The target was a DUF2513 domain-containing protein, with the sequence: MTLDLDCVRDTLLTLEKWLVLDDDLEFHHLNLDNICRSSEMLKHSKSSIAYTLVLLNEAGFIKCSISYAGPTIYCLLVNRLTYEGHQFLDSIRPQSTWDKIHTICEKTGLKSLATVMEISDMLLPDTLKAAINP

The starting binder was a nanobody of 120 residues: QLQLVESGGGLVQAGGSLRLSCTASGRSKFMGWFRQGPGKEREFVARIKWSNGKAYYADSVKGRFTISRDNAKNTLYLQMNSLKSEDTAVYYCAAANNAPGDEVFLYDSWGKGTRVTVSS

Computed backbone of the complex, before any changes:
Amino acid sequence: MTLDLDCVRDTLLTLEKWLVLDDDLEFHHLNLDNICRSSEMLKHSKSSIAYTLVLLNEAGFIKCSISYAGPTIYCLLVNRLTYEGHQFLDSIRPQSTWDKIHTICEKTGLKSLATVMEISDMLLPDTLKAAINP
Amino acid sequence: QLQLVESGGGLVQAGGSLRLSCTASGRSKFMGWFRQGPGKEREFVARIKWSNGKAYYADSVKGRFTISRDNAKNTLYLQMNSLKSEDTAVYYCAAANNAPGDEVFLYDSWGKGTRVTVSS
């Protein structure tokens, strides 16, 4: 099963928007069905979203509670973005940066999170320079 | 999944009042009311955090509608005062265990709805 990089970025943006700490200091969580039903995620399949969440959790970008019934994911609850998750999201958030990452990944055929991170790190100095020198 | 049953809908004159009830088969962390008017999408009305009774309202109903709950009966209420023709809709009870909010996708359980008609 191939990782869908657009699903990765869309998932992180959606989680950032809806995962909040409220005024009672309670963290709001999201289950898999909540994420799949959001307008931002309608173009992605449930299996693609679930696979993305599993890999983002393994990479340490989000915290998930995952329960299995044999080989089947029984429950998937997203708790929060991690410190590293926020840093990664910022590196891929600008659309112009994402378009460049997408182009390089298509040319090379490399679609791993590690590749995306390396490309985004290479692009970050130019992004910051552009913001300072409008 | 919770079973949610709404009641109390009906026909009422503009300026009048109605009280909606929603009986739940169990506990939920957050509960709320949504409505769907003719030719419109389902929209947020009010929600409550079950543990402390803290309530949130759509701007269009603030000051006119009051959400409340009865812990002992697992029952959610919506007191609707100063009703307008724009309030005509099917009203749905909804429950969420993870995240509250104004968006339909956050709610895991839904009732079948009760119709409210406000005549001019």
């Amino acid at each position: 099963m191939t990782l869908d990089l657009d699903c990765v970025r869309d998932t992180l943006l959606t989680l950032e928007k809806w995962l909040v700490l409220d005024d009672d200091l309670e963290f709001h969580h999201l289950n898999l069905d909540n994420i799949c039903r959001s307008s931002e995620m309608l173009k992605h399949s449930k299996s693609s979203i679930a696979y993305t969440l599993v890999l983002l959790n393994e990479a340490g970008f989000i915290k998930c509670s995952i329960s299995y019934a044999g080989p089947t994911i029984y429950c998937l609850l997203v708790n929060r973005l991690t410190y590293e998750g926020h840093q990664f999201l910022d590196s891929i958030r600008p659309q112009s940066t994402w378009d460049k990452i997408h182009t390089i990944c298509e040319k090379t055929g490399l679609k791993s999170l590690a590749t995306v991170m390396e490309i985004s790190d290479m692009l970050l100095p130019d992004t910051l320079k552009a913001a300072i020198n409008p | 999944q919770l079973q949610l049953v709404e009641s109390g809908g009906g026909l009422v004159q503009a300026g009048g009042s109605l009280r909606l009830s929603c009986t739940a088969s169990g506990r939920s962390k957050f509960m709320g009311w949504f409505r769907q008017g003719p030719g419109k999408e389902r929209e947020f009305v009010a929600r409550i955090k079950w543990s402390n009774g803290k309530a949130y309202y759509a701007d269009s109903v603030k000051g006119r509608f009051t959400i409340s709950r009865d812990n002992a009966k697992n029952t959610l209420y919506l007191q609707m005062n100063s009703l307008k023709s724009e309030d005509t809709a099917v009203y749905y009870c909804a429950a969420a265990n993870n995240a509250p909010g104004d968006e339909v996708f956050l709610y895991d359980s839904w009732g079948k709805g009760t119709r409210v008609t406000v005549s001019s």

Residues are numbered sequentially along each chain, not by an antibody scheme. The site on the target comprised helical Trp18, Asn34 and Arg37 and a loop bearing Asp22, Asp24, Glu26, His28 and His29. Binder Lys29 and Lys49 formed salt bridges with the acidic part of this loop, while binder residues between 98 and 108 met the histidines and the helical residues. All structures and outcomes in this ranked series of variants were computed, and none was measured in an experiment.

## Design 1: Ala99→Val

The binder was changed by Ala99→Val, and predicted binding was enhanced. Alanine had only grazed target His28, His29 and Leu30. Valine packed against target Trp18, Leu19, His28 and Leu30, and its backbone hydrogen-bonded to that of His29. Binder Asn97 and Asn98 also gained hydrogen bonds, to target His29 and Asn34 respectively. The branched side chain probably filled a hydrophobic recess that a methyl group could not. This design became the running best.

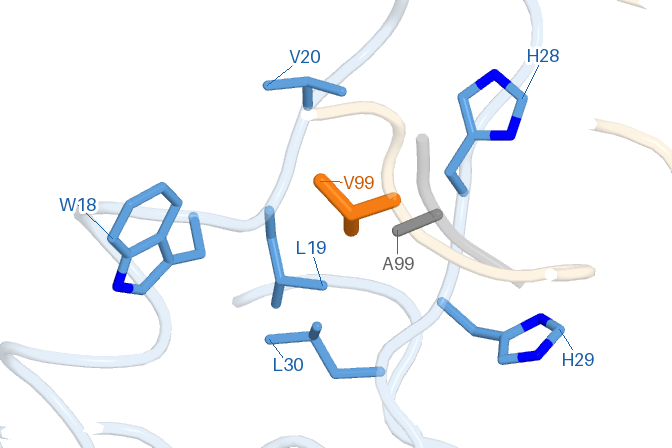
Ala99→Val, with the old side chain in gray, the new one in orange, and target Trp18, Leu19, Val20, His28, His29 and Leu30 in blue. Here and below, any dashes link polar atoms that lie close in one sampled model; the text goes by what most predictions agree on, which may be fewer bonds.

## Design 2: Phe105→Asp

With Phe105→Asp on the binder, predicted affinity decreased relative to the running best. Phenylalanine had lain against target Trp18, Asn34, Arg37 and Ser38, with backbone hydrogen bonds to Asn34 and Arg37. Aspartate still met Trp18 and Ser38 and bonded to the backbone of target Ser39, but let go of Asn34 and Arg37. Binder Val99 also lost its backbone bond to target His29. A small carboxylate seemed a poor substitute for the ring, despite a new salt bridge between binder Glu103 and target Lys17, and Phe105 was retained.

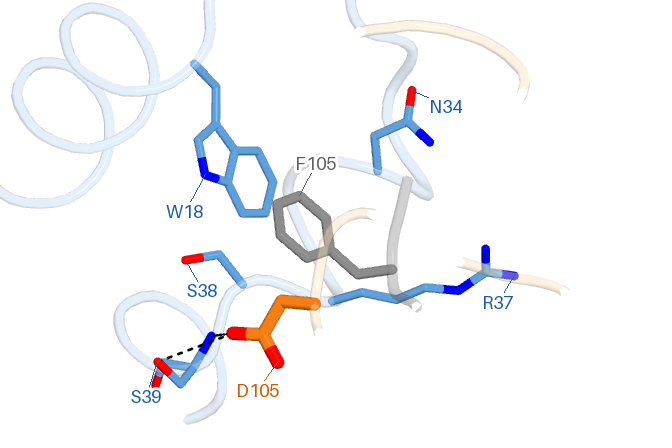
Phe105→Asp beside target Trp18, Asn34, Arg37, Ser38 and Ser39.

## Design 3: Tyr107→Gln

The prediction for Tyr107→Gln flagged a possible loss of affinity. Tyrosine had made a backbone hydrogen bond to target Arg37, whereas glutamine only brushed Arg37 and Asn34. Binder Asn98 also left target Asn34 for the backbone of His28. The flexible amide may have supported the binder loop less well than the aromatic ring, and it was not kept.

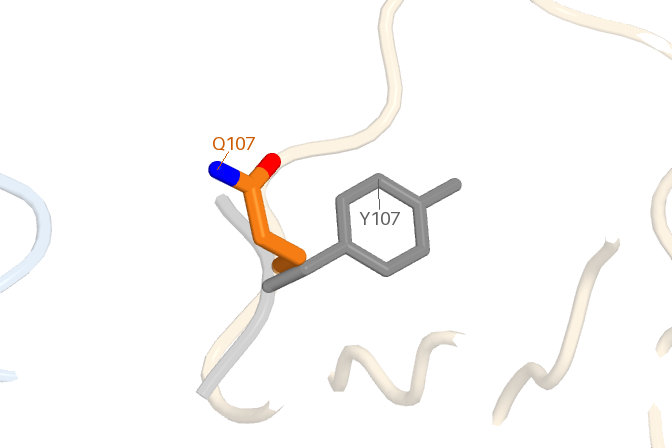
Tyr107→Gln, with no target residue near enough to be drawn.

## Design 4: Tyr107→Phe

For the Tyr107→Phe variant, the modelled strength of binding shrank. Removing the hydroxyl left the backbone hydrogen bond to target Arg37 intact. Elsewhere, binder Leu106 gained contact with target Trp18, and binder Asn97 lost its backbone bond to target His29. The hydroxyl appeared to matter, although no contact with the target showed why. The running best was unchanged.

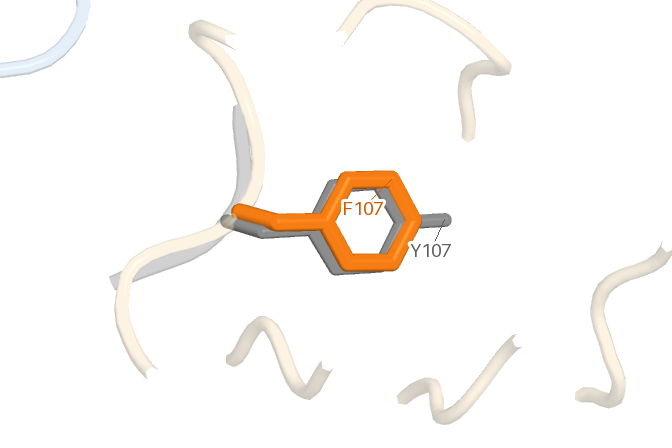
Tyr107→Phe, with no target residue within drawing range.

## Design 5: Glu103→Ile

Computed binding strength for the Glu103→Ile variant seemed far lower than for the running best. Glutamate had rested against target Trp18, but with isoleucine no reliable binding pose emerged. A hydrophobic residue might look suited to a tryptophan neighbour, yet the loop may have depended on glutamate's charge or its flexible, unbranched stem. The cause remained uncertain, and Glu103 stayed.

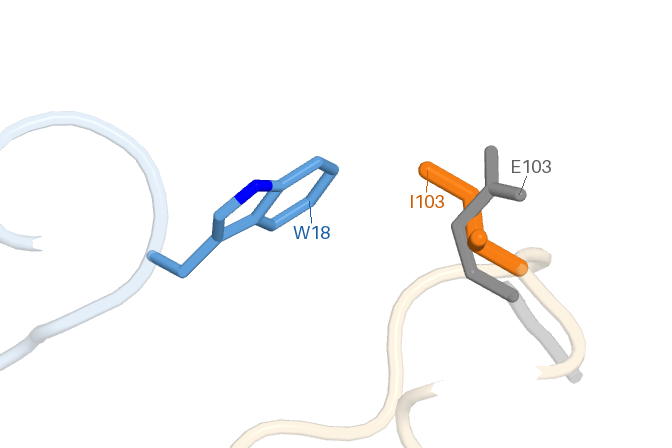
Glu103→Ile beside target Trp18.

## Design 6: Asn98→Gly

Carrying Asn98→Gly, the binder improved in predicted binding over the running best. Asparagine had packed against target His29 and Asn34 and hydrogen-bonded to the latter. Glycine scarcely reached target His28 and His29, and binder Pro100 lost contact with target Val20. Since contacts were given up, the gain may have come from relieved crowding or from backbone conformations that glycine adopts easily. The substitution joined Val99 in the new running best.

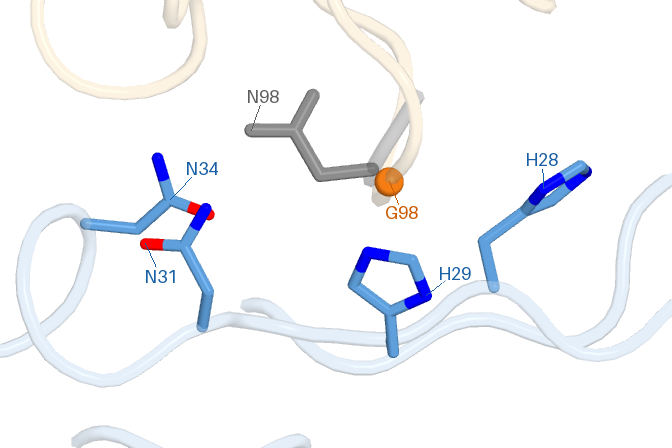
Asn98→Gly among target His28, His29, Asn31 and Asn34.

## Design 7: Ser51→Arg

The binder was changed by Ser51→Arg, with no net effect on predicted binding. Neither residue made a lasting contact with the target. Although nearby binder Lys49 engaged the acidic loop, the added positive charge apparently found no partner there, and it was not carried forward.

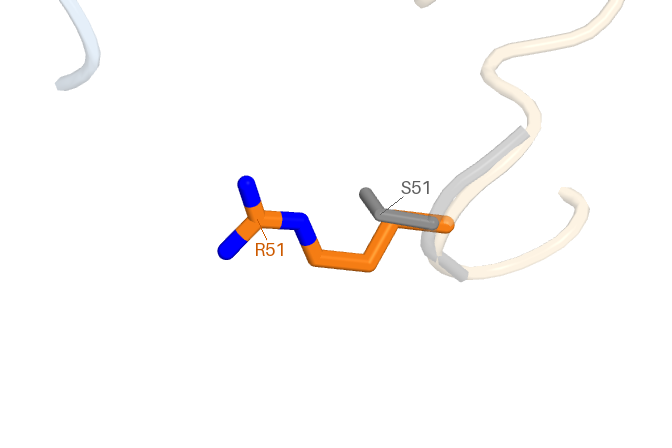
Ser51→Arg, with no target residue close enough to appear.

## Design 8: Phe105→Thr

With Phe105→Thr, computed affinity fell far below that of the running best. Threonine preserved the backbone hydrogen bonds to target Asn34 and Arg37, but packed only against Arg37, giving up Trp18, Asn34 and Ser38. Binder Leu106 came into contact with target Trp18, while binder Val99 lost target Val20. The backbone bonds were apparently insufficient without a broad side chain spanning this surface, so Phe105 remained.

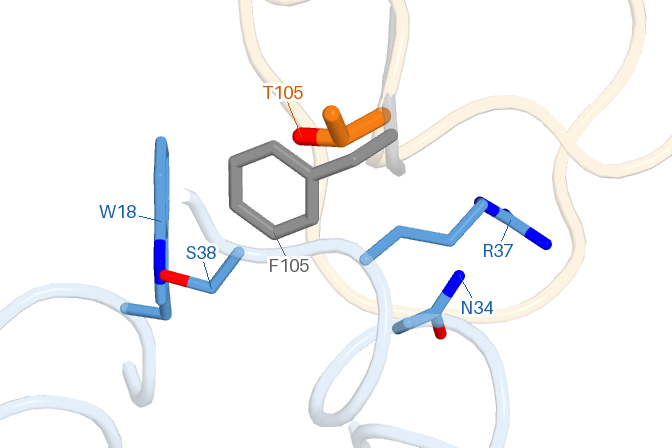
Phe105→Thr with target Trp18, Asn34, Arg37 and Ser38.

## Design 9: Tyr107→Arg

Tyr107→Arg was flagged for a possible large loss of predicted affinity. Where tyrosine had made its backbone hydrogen bond to target Arg37, the arginine variant could not be placed with confidence. Repulsion between the two arginines was plausible, but could not be checked without a dependable structure. The substitution was set aside.

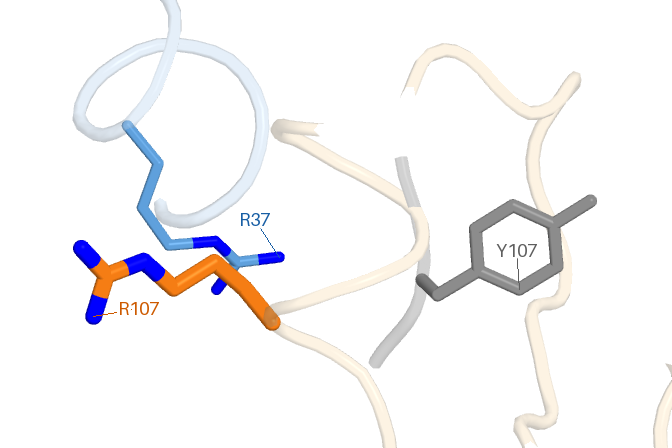
Tyr107→Arg laid onto the earlier design's pose, with target Arg37.

## Design 10: Gly98→Thr

For the Gly98→Thr variant, the expected strength of binding diminished. Glycine had only skimmed the target histidines, whereas threonine pressed against target His29 and Asn34, much as asparagine had. Binder Pro100 regained target Val20, and binder Val99 lost target Trp18. The result was consistent with limited room at position 98, and glycine was kept.

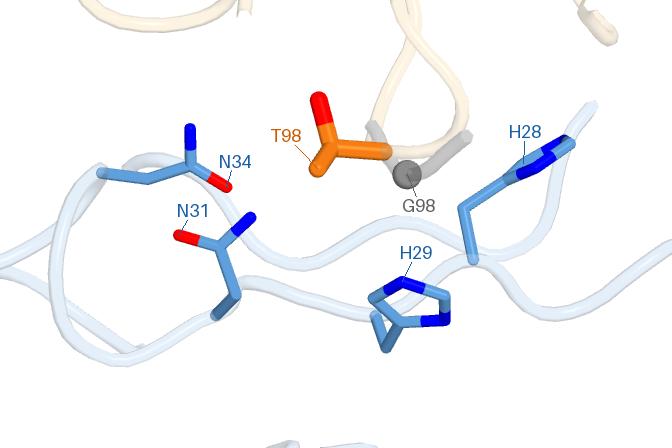
Gly98→Thr among target His28, His29, Asn31 and Asn34.

## Design 11: Tyr107→Leu

Predicted binding for the Tyr107→Leu variant seemed weaker than for the running best. The backbone hydrogen bond to target Arg37 survived, and binder Leu106 gained one to target Asn34. However, hydrogen bonds were lost from binder Lys29 to target His28 and from binder Asp108 to target Asn34. Hydrophobic bulk alone did not replace tyrosine, which perhaps acted indirectly by positioning the loop, and Tyr107 stayed.

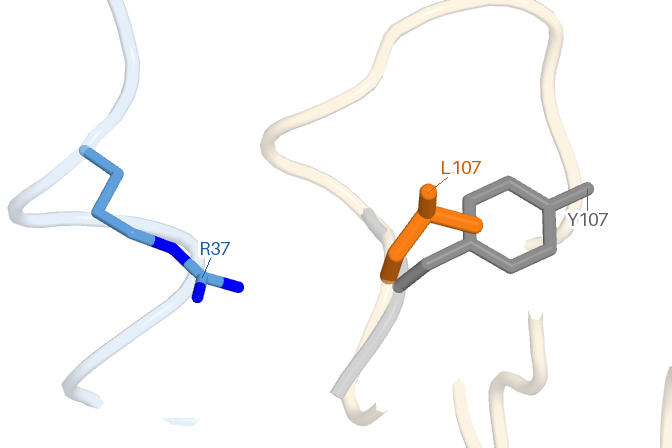
Tyr107→Leu beside target Arg37.

## Design 12: Gly98→His

Carrying Gly98→His, the binder was severely impaired in modelled binding relative to the running best. Glycine had sat at the edge of target His28 and His29, and with histidine the complex had no trustworthy arrangement from which to read contacts. An imidazole ring was probably too large for the space, and the design was dropped.

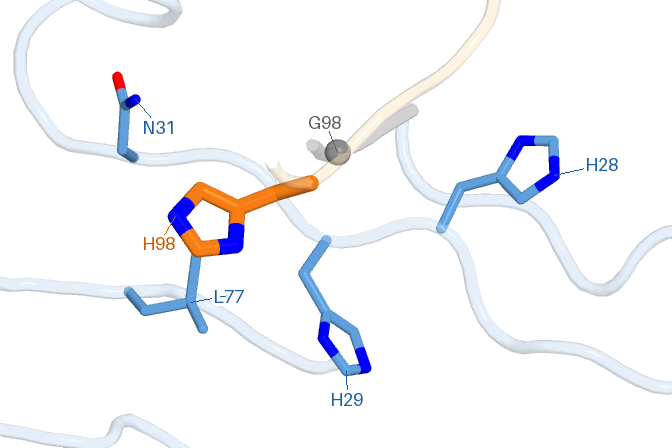
Gly98→His with target His28, His29, Asn31 and Leu77.

## Design 13: Phe105→Ser

The binder was changed by Phe105→Ser, and predicted binding was impaired. Serine kept the backbone hydrogen bonds and still touched target Trp18 and Arg37, but lacked the ring's packing against Asn34 and Ser38. As with threonine, binder Leu106 gained target Trp18 and binder Val99 lost target Val20. Serine and aspartate both retained their own contact with Trp18, which may explain why they cost less than threonine. Phe105 was again retained.

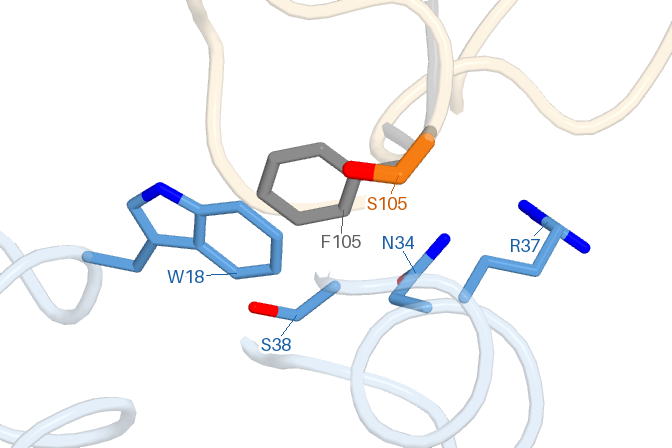
Phe105→Ser with target Trp18, Asn34, Arg37 and Ser38.

## Design 14: Val104→Pro

With Val104→Pro, predicted affinity roughly matched that of the running best. Neither residue engaged the target steadily, and the loss of the hydrogen bond from binder Lys29 to target His28 carried no evident cost. The loop seemed to tolerate proline's restricted backbone without profiting from it, so Val104 remained.

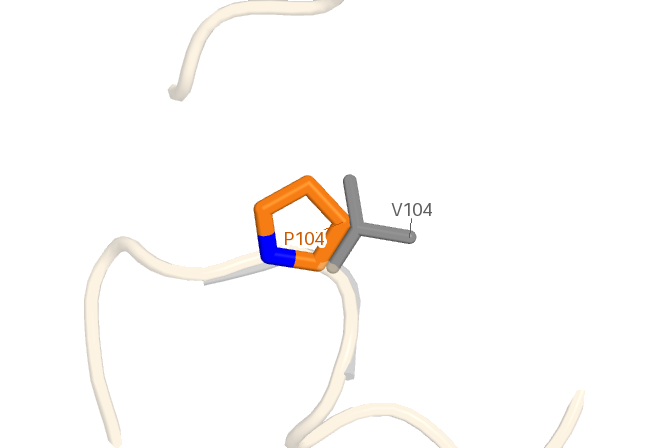
Val104→Pro, with no target residue near enough to be shown.

## Design 15: Gly98→Ser

The prediction for Gly98→Ser suggested little or no change in affinity. Serine packed against target His29, which glycine had hardly reached, but unlike asparagine and threonine it did not press on Asn34. Binder Pro100 gained target Val20 and binder Val99 lost target Trp18, just as with threonine, so that exchange alone was unlikely to explain threonine's penalty. Side-chain size fitted the series better. The running best kept Gly98.

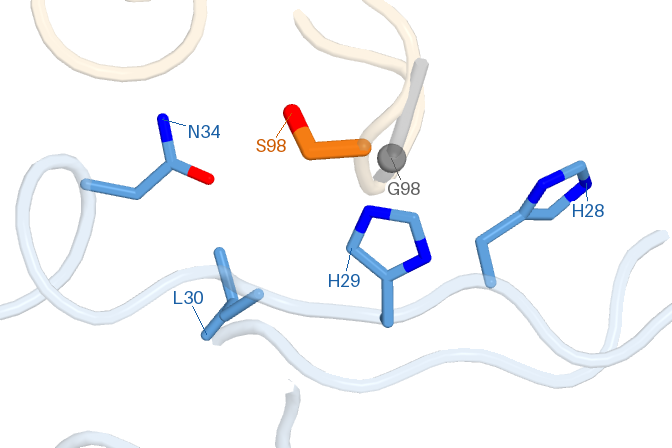
Gly98→Ser among target His28, His29, Leu30 and Asn34.

## The resulting binder and its interface

The best design overall was Design 6, carrying Ala99→Val + Asn98→Gly. It ranked far above the start in predicted binding, and its interface was modelled with confidence.

Its sequence was: QLQLVESGGGLVQAGGSLRLSCTASGRSKFMGWFRQGPGKEREFVARIKWSNGKAYYADSVKGRFTISRDNAKNTLYLQMNSLKSEDTAVYYCAAANGVPGDEVFLYDSWGKGTRVTVSS

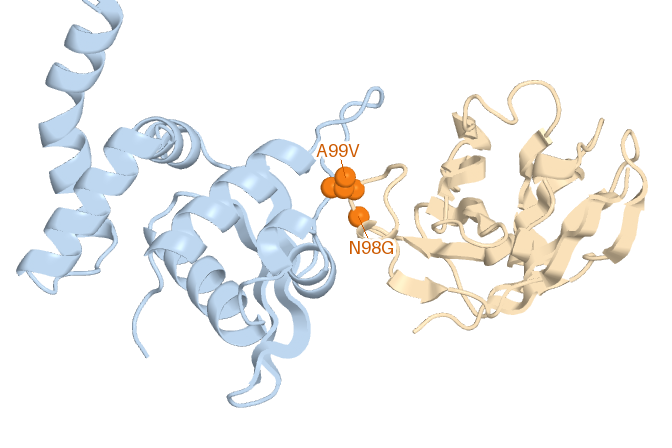
The whole final complex, with the target in pale blue, the binder in pale orange, and the substitutions Ala99→Val + Asn98→Gly as orange spheres.

The predictions favored a binder with two hydrophobic anchors. Position 99 suited a compact, branched side chain, valine lying against target Trp18, Leu19, Val20, His28 and Leu30 while its backbone paired with His29. Position 105 suited a broad aromatic ring spanning target Trp18, Asn34, Arg37 and Ser38. Around these, binder Lys29, Lys49 and Lys54 complemented the target's acidic loop, and binder Asp108 hydrogen-bonded to target Asn31 and Asn34, although these polar positions were never varied.

The predictions also favored a very small residue at binder position 98, glycine or serine, along with tyrosine at 107 and glutamate over isoleucine at 103. The substitutions tried at 51 and 104, which lacked steady target contact, made little difference. The changes to avoid were small polar or acidic residues at 105, added bulk at 98, isoleucine at 103, and replacement of Tyr107, above all by arginine.